# Reading a nanobody interface, one step at a time

The target is the bacterial nucleoid-associated protein A2Y70_08835: MKNVMDLQKMMKAAKEMQDRLQQELAALRVEGSSGGGMVSLVLDGHKALQSIRIEPEVADKNEVEMLQDLIVAAFNDAAAKVDEALAQKLGGLGGGLKIPGLF

The starting binder is a 121-residue nanobody: DVQLVESGGGLVQAGGSLRLSCAASGFTIGDAKMYWGRQAPGKGREWVSDITPGSGITYYASSVKGRFTISRDNAKNTLYLQMNNLKPEDTALYYCVKRVKDEEGRDKNVWGQGTQVTVSS

The predicted pose of the binder on its target:
């Protein structure tokens, strides 16, 4: 009985921490870029694309392959930064130790 | 004061190799996102390769992938571009660029003066 109540409290705390993490990830905005800003874009913490900006000089029908390469590079740049940001949020728990309520 | 100085360009026959250098001062090169660009006469600017700060993940334009290698030496504070199997189409002014943020958080570029590479057929 007493152990069941303690487990329920722990699971509620874990759910609340999960919900806060999801909210922080959805609110996170991370910019990736390539070619010195020829392409830039923004991902959220779930790596969902929020926006993309393409400099007009690279939106040339004769340079489509370069534009495609720039988009791939900019996305991968942002995705790596999202991974780094997530690692810092989890790593701030002293090497991956989770503490309920930290977020 | 941030400065970028490219060197190592020159005249080379098709199929040859060159190694470009970009000496950086005023910042630690390993902490910055750096890239190589080029511009041929009468053409717009062309992206060549990026290297990310820290871990140094690299990206390449398809036109140079497998032939060019971007790298850096943090001890010498220098960015490199190793260019192999050069083609006449690679003839251009090559320049290195540092991407920075201004005080308002907006992105801007700091440019080097460039080094000329000419590939003869």
């Amino acid at each position: 009985m007493k152990n069941v109540m303690d487990l329920q409290k722990m699971m509620k705390a874990a759910k609340e921490m999960q919900d806060r993490l999801q909210q922080e990830l959805a609110a996170l905005r991370v910019e990736g870029s390539s070619g010195g800003g020829m392409v830039s874009l923004v991902l959220d913490g779930h790596k969902a694309l929020q926006s993309i900006r393409i400099e007009p000089e690279v939106a040339d029908k004769n340079e489509v392959e370069m534009l495609q390469d720039l988009i791939v590079a900019a996305f991968n740049d942002a995705a790596a930064k999202v991974d780094e940001a997530l690692a810092q949020k989890l790593g701030g728990l002293g090497g991956g130790l989770k503490i309920p309520g930290l977020f | 004061d941030v400065q970028l100085v490219e060197s190592g360009g020159g005249l080379v026959q098709a199929g040859g190799s060159l190694r470009l250098s970009c000496a950086a001062s005023g910042f630690t090169i390993g902490d910055a996102k750096m890239y190589w660009g080029r511009q041929a006469p009468g053409k717009g600017r062309e992206w060549v390769s990026d290297i990310t700060p820290g871990s140094g993940i690299t990206y390449y334009a398809s036109s140079v992938k497998g032939r060019f290698t971007i790298s850096r030496d943090n001890a010498k504070n220098t960015l490199y571009l190793q260019m192999n199997n050069l083609k006449p189409e690679d003839t251009a002014l090559y320049y290195c660029v540092k991407r920075v943020k201004d005080e308002e958080g907006r992105d801007k570029n700091v440019w080097g003066q460039g080094t000329q590479v000419t590939v003869s057929s």

The site centres on a target loop, Gly35 to Gly37, whose lack of side chains leaves its backbone accessible. Beside it lie a strand carrying Glu31 and Ser33 and a helical face running from Met66 to Glu84. Numbering is sequential along each chain and follows no antibody scheme.

All structures and outcomes here are computed, and none has been measured in a lab. Each step is compared with the reference, meaning the best design so far.

## Step 1: Y35R

What is your call on Y35R: keep, cut or indifferent?

Prediction: Cut, as modelled binding is far worse. The binder's Tyr35, in CDR1, lies against target Gly35 and Gly36 and hydrogen-bonds to the Gly35 backbone. With arginine, no reliable pose emerges. A flexible, charged side chain probably covers this loop less well than a flat ring.

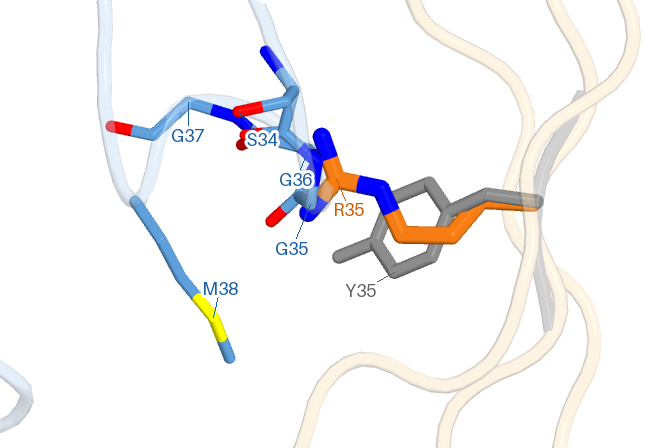
Y35R laid onto the reference pose near target Ser34 to Met38, with the old side chain gray, the new one orange and target residues blue. These views use one predicted model apiece and draw its polar contacts as dashes; only those that persist from model to model count as bonds in the text.

## Step 2: N109Y

Would N109Y hurt the binder's grip?

Prediction: Yes, it is expected to weaken it greatly. Asn109, in CDR3, touches target Gly36 and hydrogen-bonds to its backbone. The tyrosine variant cannot be placed with confidence, perhaps because the ring is too large for a spot that suits a short amide.

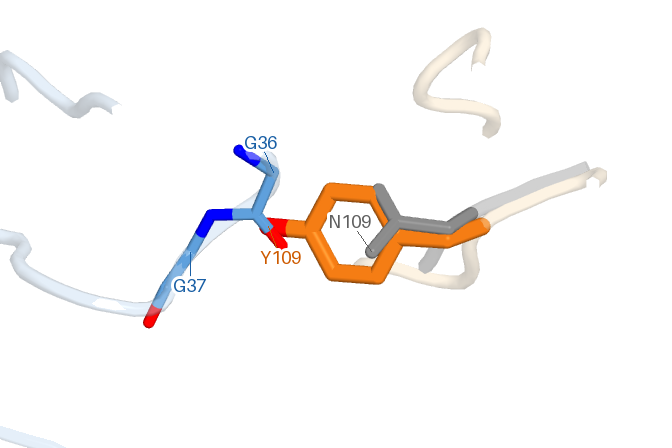
N109Y overlaid on the reference pose beside target Gly36 and Gly37.

## Step 3: I57N and D107Y

Is the version with I57N and D107Y a better binder than the reference?

Prediction: Yes, it is computed to bind better. In CDR3, Asp107 puts a negative charge near target Glu31, whereas Tyr107 rests against that glutamate and hydrogen-bonds to it. In CDR2, Ile57 has no steady contact, and Asn57 only grazes target Ala80. Among other shifts, binder Arg99 gains a salt bridge to Glu31 and loses its hydrogen bond to the target's Gly36 backbone.

Relief of charge repulsion is a plausible cause, though neither edit is tested alone. Both are carried forward.

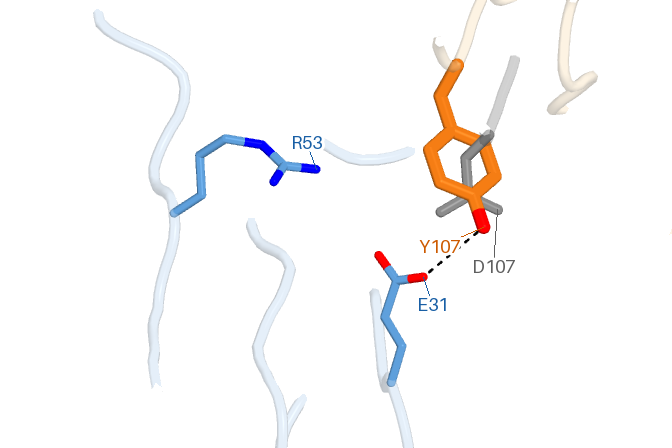
D107Y with target Glu31 and Arg53.

## Step 4: Y59F

How does Y59F change affinity?

Prediction: It probably lowers it sharply. Tyr59, in CDR2, lies along target helix residues Ala73, Asn76 and Asp77 and hydrogen-bonds to the Asp77 backbone. Phenylalanine lacks only the hydroxyl, yet gives no trustworthy pose, which suggests that the ring alone is not enough.

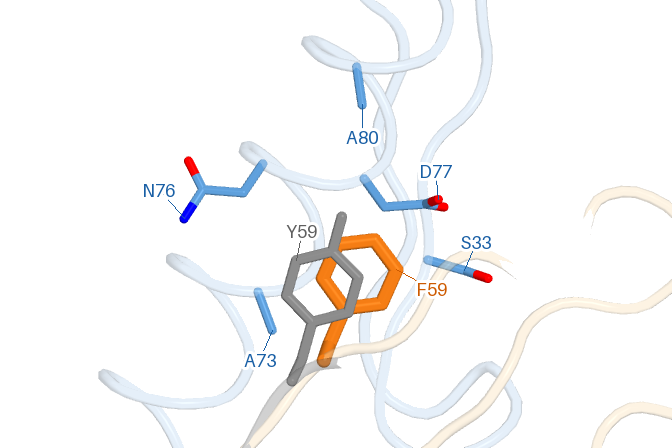
Y59F among target Ser33, Ala73, Asn76, Asp77 and Ala80.

## Step 5: Y59S

How would you evaluate the effect of Y59S?

Prediction: Computed affinity falls steeply. Serine keeps a hydroxyl but is probably too short to reach the target helix as Tyr59 does, and the pose becomes uncertain. Together with step 4, this implies that both ring and hydroxyl matter.

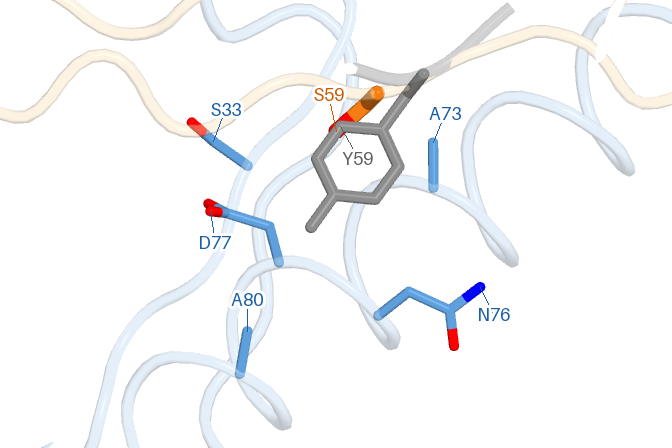
Y59S among target Ser33, Ala73, Asn76, Asp77 and Ala80.

## Step 6: Y59F and Y107N

Keep, cut or indifferent: where do Y59F and Y107N together belong?

Prediction: Cut, since predicted binding worsens. The pair removes the hydroxyl facing target Asp77 and the ring against target Glu31. The drop is smaller than with Y59F alone, but without a dependable pose the contacts cannot say why.

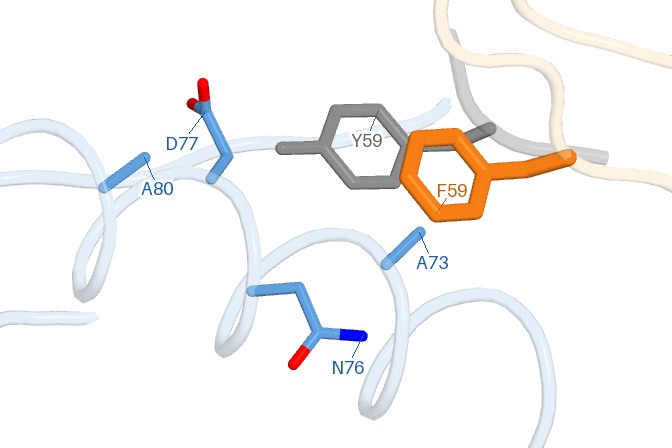
Y59F beside target Ala73, Asn76, Asp77 and Ala80.

## Step 7: Y35R and Y59V

Would Y35R with Y59V loosen the binder's hold?

Prediction: Yes, the modelled hold is much weaker. The binder gives up one tyrosine on the target's glycine loop and another on its helix, and finds no convincing placement. Y35R already fares badly alone, so valine's share is unknown.

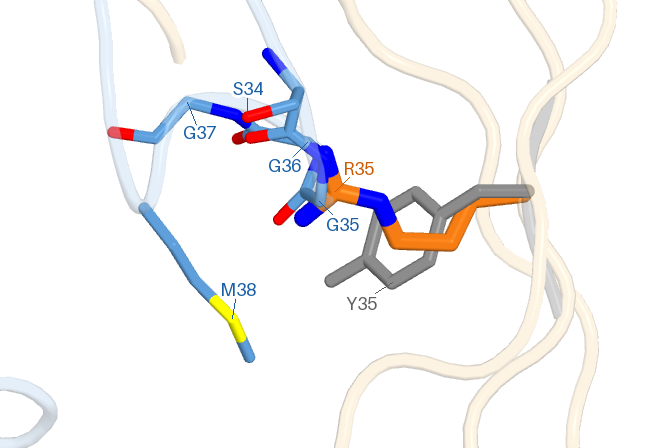
Y35R superimposed on the reference pose near target Ser34 to Met38.

## Step 8: D50A

Does D50A make a better binder than the reference?

Prediction: No, a far poorer one is expected. Asp50, in CDR2, contacts target Ser34 and hydrogen-bonds to the Gly35 backbone. Alanine's methyl group cannot make that bond, which may be why the variant has no clear pose.

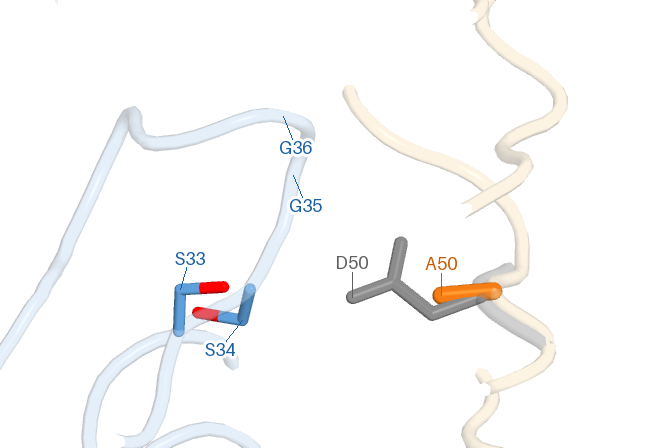
D50A laid onto the reference pose beside target Ser33 to Gly36.

## Step 9: K33T and Y59S

What do K33T and Y59S do to affinity?

Prediction: They probably lower it. Lys33, in CDR1, hydrogen-bonds to target Ser33 and forms a salt bridge with Asp77, which binder Tyr59 also touches. The variant's contacts cannot be read reliably, so its milder loss compared with Y59S alone is unexplained.

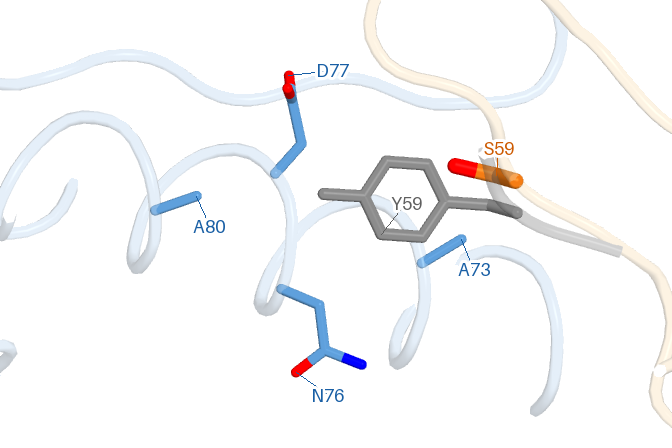
Y59S beside target Ala73, Asn76, Asp77 and Ala80.

## Step 10: T52Y

What is your assessment of T52Y?

Prediction: Modelled affinity decreases. Thr52, in CDR2, only brushes target Asp77. A larger residue could in principle add contact, but tyrosine leaves the pose in doubt, possibly by crowding its neighbours.

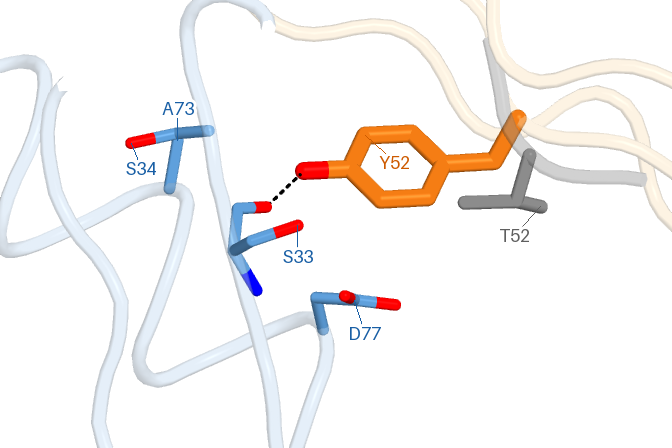
T52Y with target Ser33, Ser34, Ala73 and Asp77.

## Step 11: K33R and Y107F

What is the call on K33R with Y107F: keep, cut or indifferent?

Prediction: Cut, because computed binding worsens. Arginine preserves Lys33's charge but changes the shape offered to target Ser33 and Asp77. Phenylalanine lacks the hydroxyl with which Tyr107 can bond to target Glu31. The complex is not confidently placed, and either edit could be responsible.

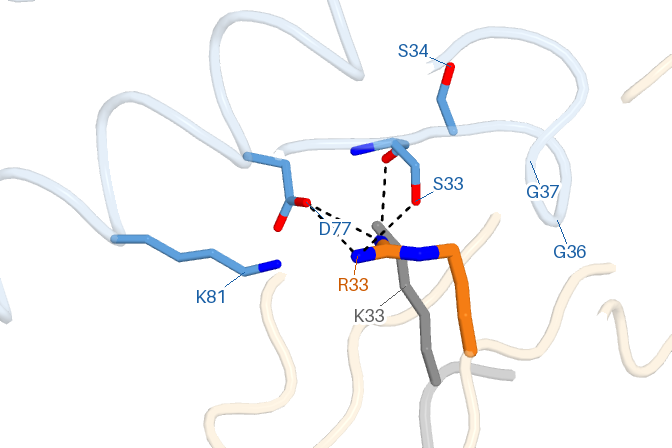
K33R with target Ser33, Ser34, Gly36, Gly37, Asp77 and Lys81.

## Step 12: K33E

Would K33E hurt the grip on the target?

Prediction: No, binding is expected to hold about steady. Binder Glu33 still hydrogen-bonds to target Ser33, though no longer to its backbone. It now faces a like charge at target Asp77 but forms a salt bridge with target Lys81. Meanwhile, binder Lys101 replaces Arg99 as the salt-bridge partner of target Glu31. Gains and losses appear to cancel, and the reference keeps Lys33.

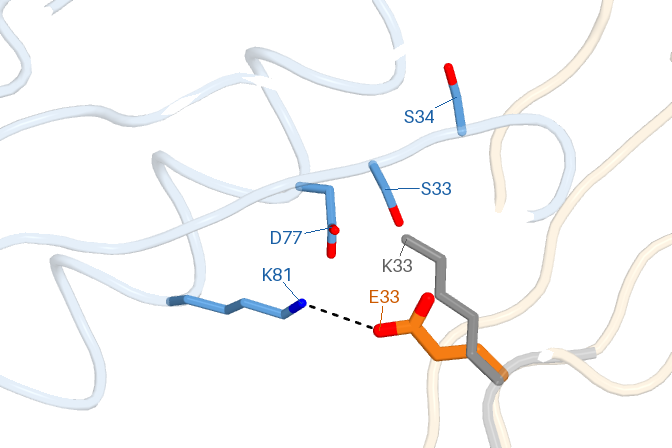
K33E with target Ser33, Ser34, Asp77 and Lys81.

## Step 13: D50N

Is the D50N version a better binder than the reference?

Prediction: No, it is predicted to be much poorer. Asparagine is close to aspartate in size, yet the contacts with target Ser34 and Gly35 give way to an unresolved pose. With alanine also faring badly, the likely requirement is the carboxylate, a strong acceptor for a backbone NH.

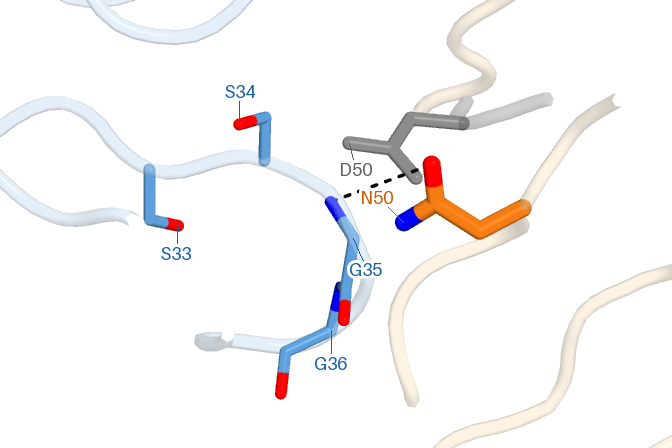
D50N beside target Ser33 to Gly36.

## Step 14: R99N

How does R99N alter affinity?

Prediction: It probably raises it greatly. Arg99, in CDR3, forms a salt bridge with target Glu31, hydrogen-bonds to Ser33 and touches Gly36 and Gly37, but sits near the target's positive Arg53. Asn99 simply rests on Gly36.

Elsewhere, binder Lys101 takes over the Glu31 salt bridge and Ser62 gains a hydrogen bond to target Glu65. Binder Tyr35 loses its backbone hydrogen bond, and Arg45 its salt bridge to target Glu57. A small, neutral, polar residue at position 99 may fit the loop while avoiding repulsion from Arg53. R99N joins the reference.

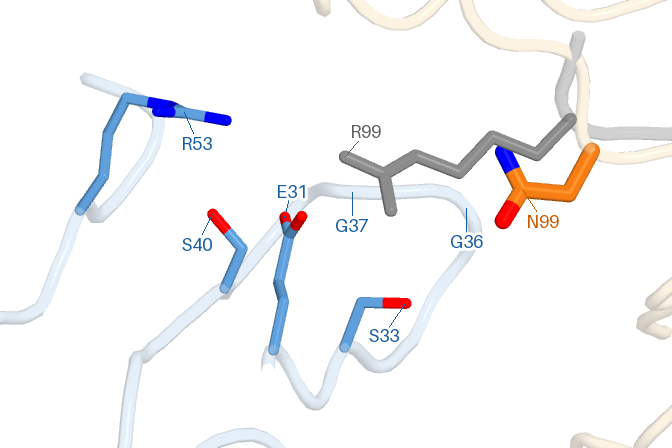
R99N with target Glu31, Ser33, Gly36, Gly37, Ser40 and Arg53.

## Step 15: Y107H

How would you judge the effect of Y107H?

Prediction: Computed affinity increases. His107 retains tyrosine's hydrogen bond to target Glu31 and its contacts with Gly36 and Gly37, while dropping those with Ser33 and Ser40. Binder Asn99 gains a hydrogen bond to the Gly36 backbone, so the smaller ring may let CDR3 settle more snugly. Y107H is carried forward.

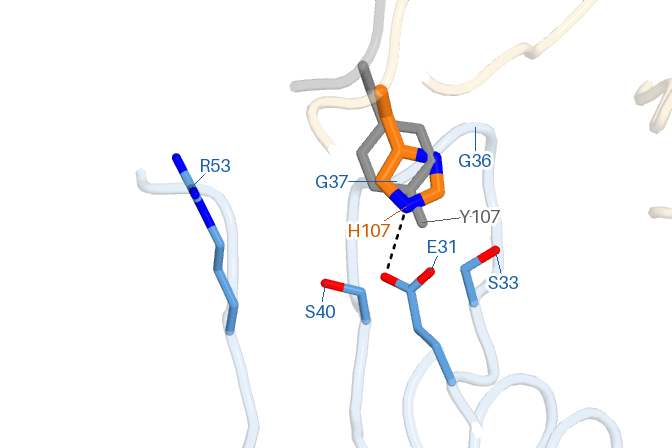
Y107H with target Glu31, Ser33, Gly36, Gly37, Ser40 and Arg53.

## Step 16: N99I

Would you keep N99I, cut it or call it indifferent?

Prediction: Cut it, as modelled binding is far worse. Ile99 still touches target Gly36 but cannot make asparagine's hydrogen bond to its backbone, and binder His107 loses its bond to target Glu31. Being uncharged seems insufficient here, and polarity probably matters too.

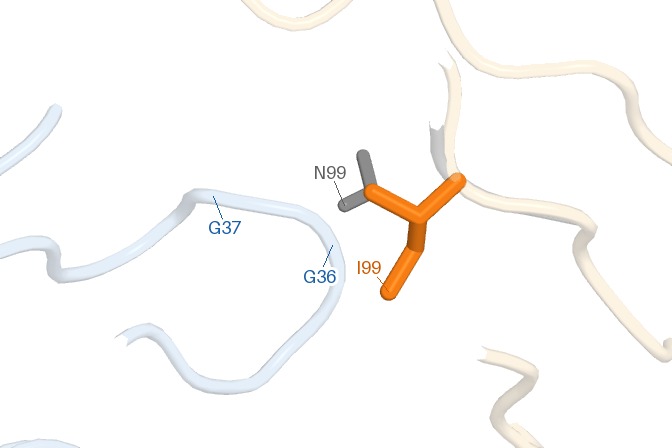
N99I beside target Gly36 and Gly37.

## What this target wants

The best design overall comes from step 15 and carries I57N, R99N and D107H relative to the start. It is predicted to bind far better than the starting nanobody, with a confidently modelled interface.

Its sequence is: DVQLVESGGGLVQAGGSLRLSCAASGFTIGDAKMYWGRQAPGKGREWVSDITPGSGNTYYASSVKGRFTISRDNAKNTLYLQMNNLKPEDTALYYCVKNVKDEEGRHKNVWGQGTQVTVSS

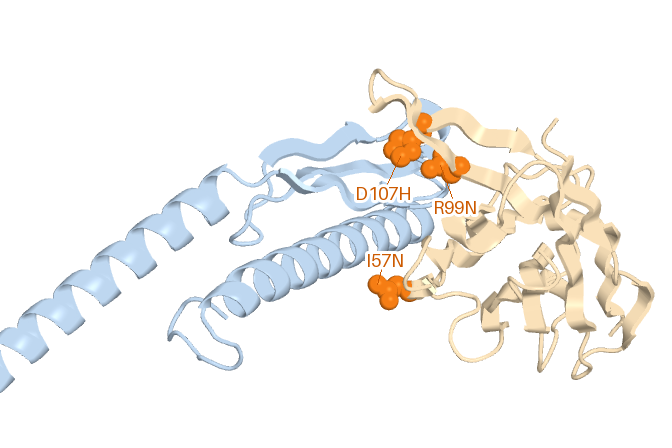
The whole final complex, with the target pale blue, the binder pale orange and side chains that differ from the start as orange spheres.

The predictions favor short polar side chains that hydrogen-bond to the backbone of the target's glycine loop: binder Asp50, Asn99 and Asn109, with the Tyr35 ring lying against the same loop. At target Glu31, they favor a compact hydrogen-bonding ring, binder His107, accompanied by a salt bridge from Lys101.

On the target helix, they favor a full tyrosine at binder position 59. Framework residues Glu46, Trp47 and Ser62 also contact this helix, though no step tests them. Binder position 33 tolerates either lysine or glutamate, each reaching target Ser33 and an oppositely charged partner.

In the binder, the predictions argue against arginine at 35, bulky tyrosine at 52 or 109, arginine or isoleucine at 99, and probably a negative charge at 107. Even the near-identical replacements D50N and Y59F carry large predicted costs.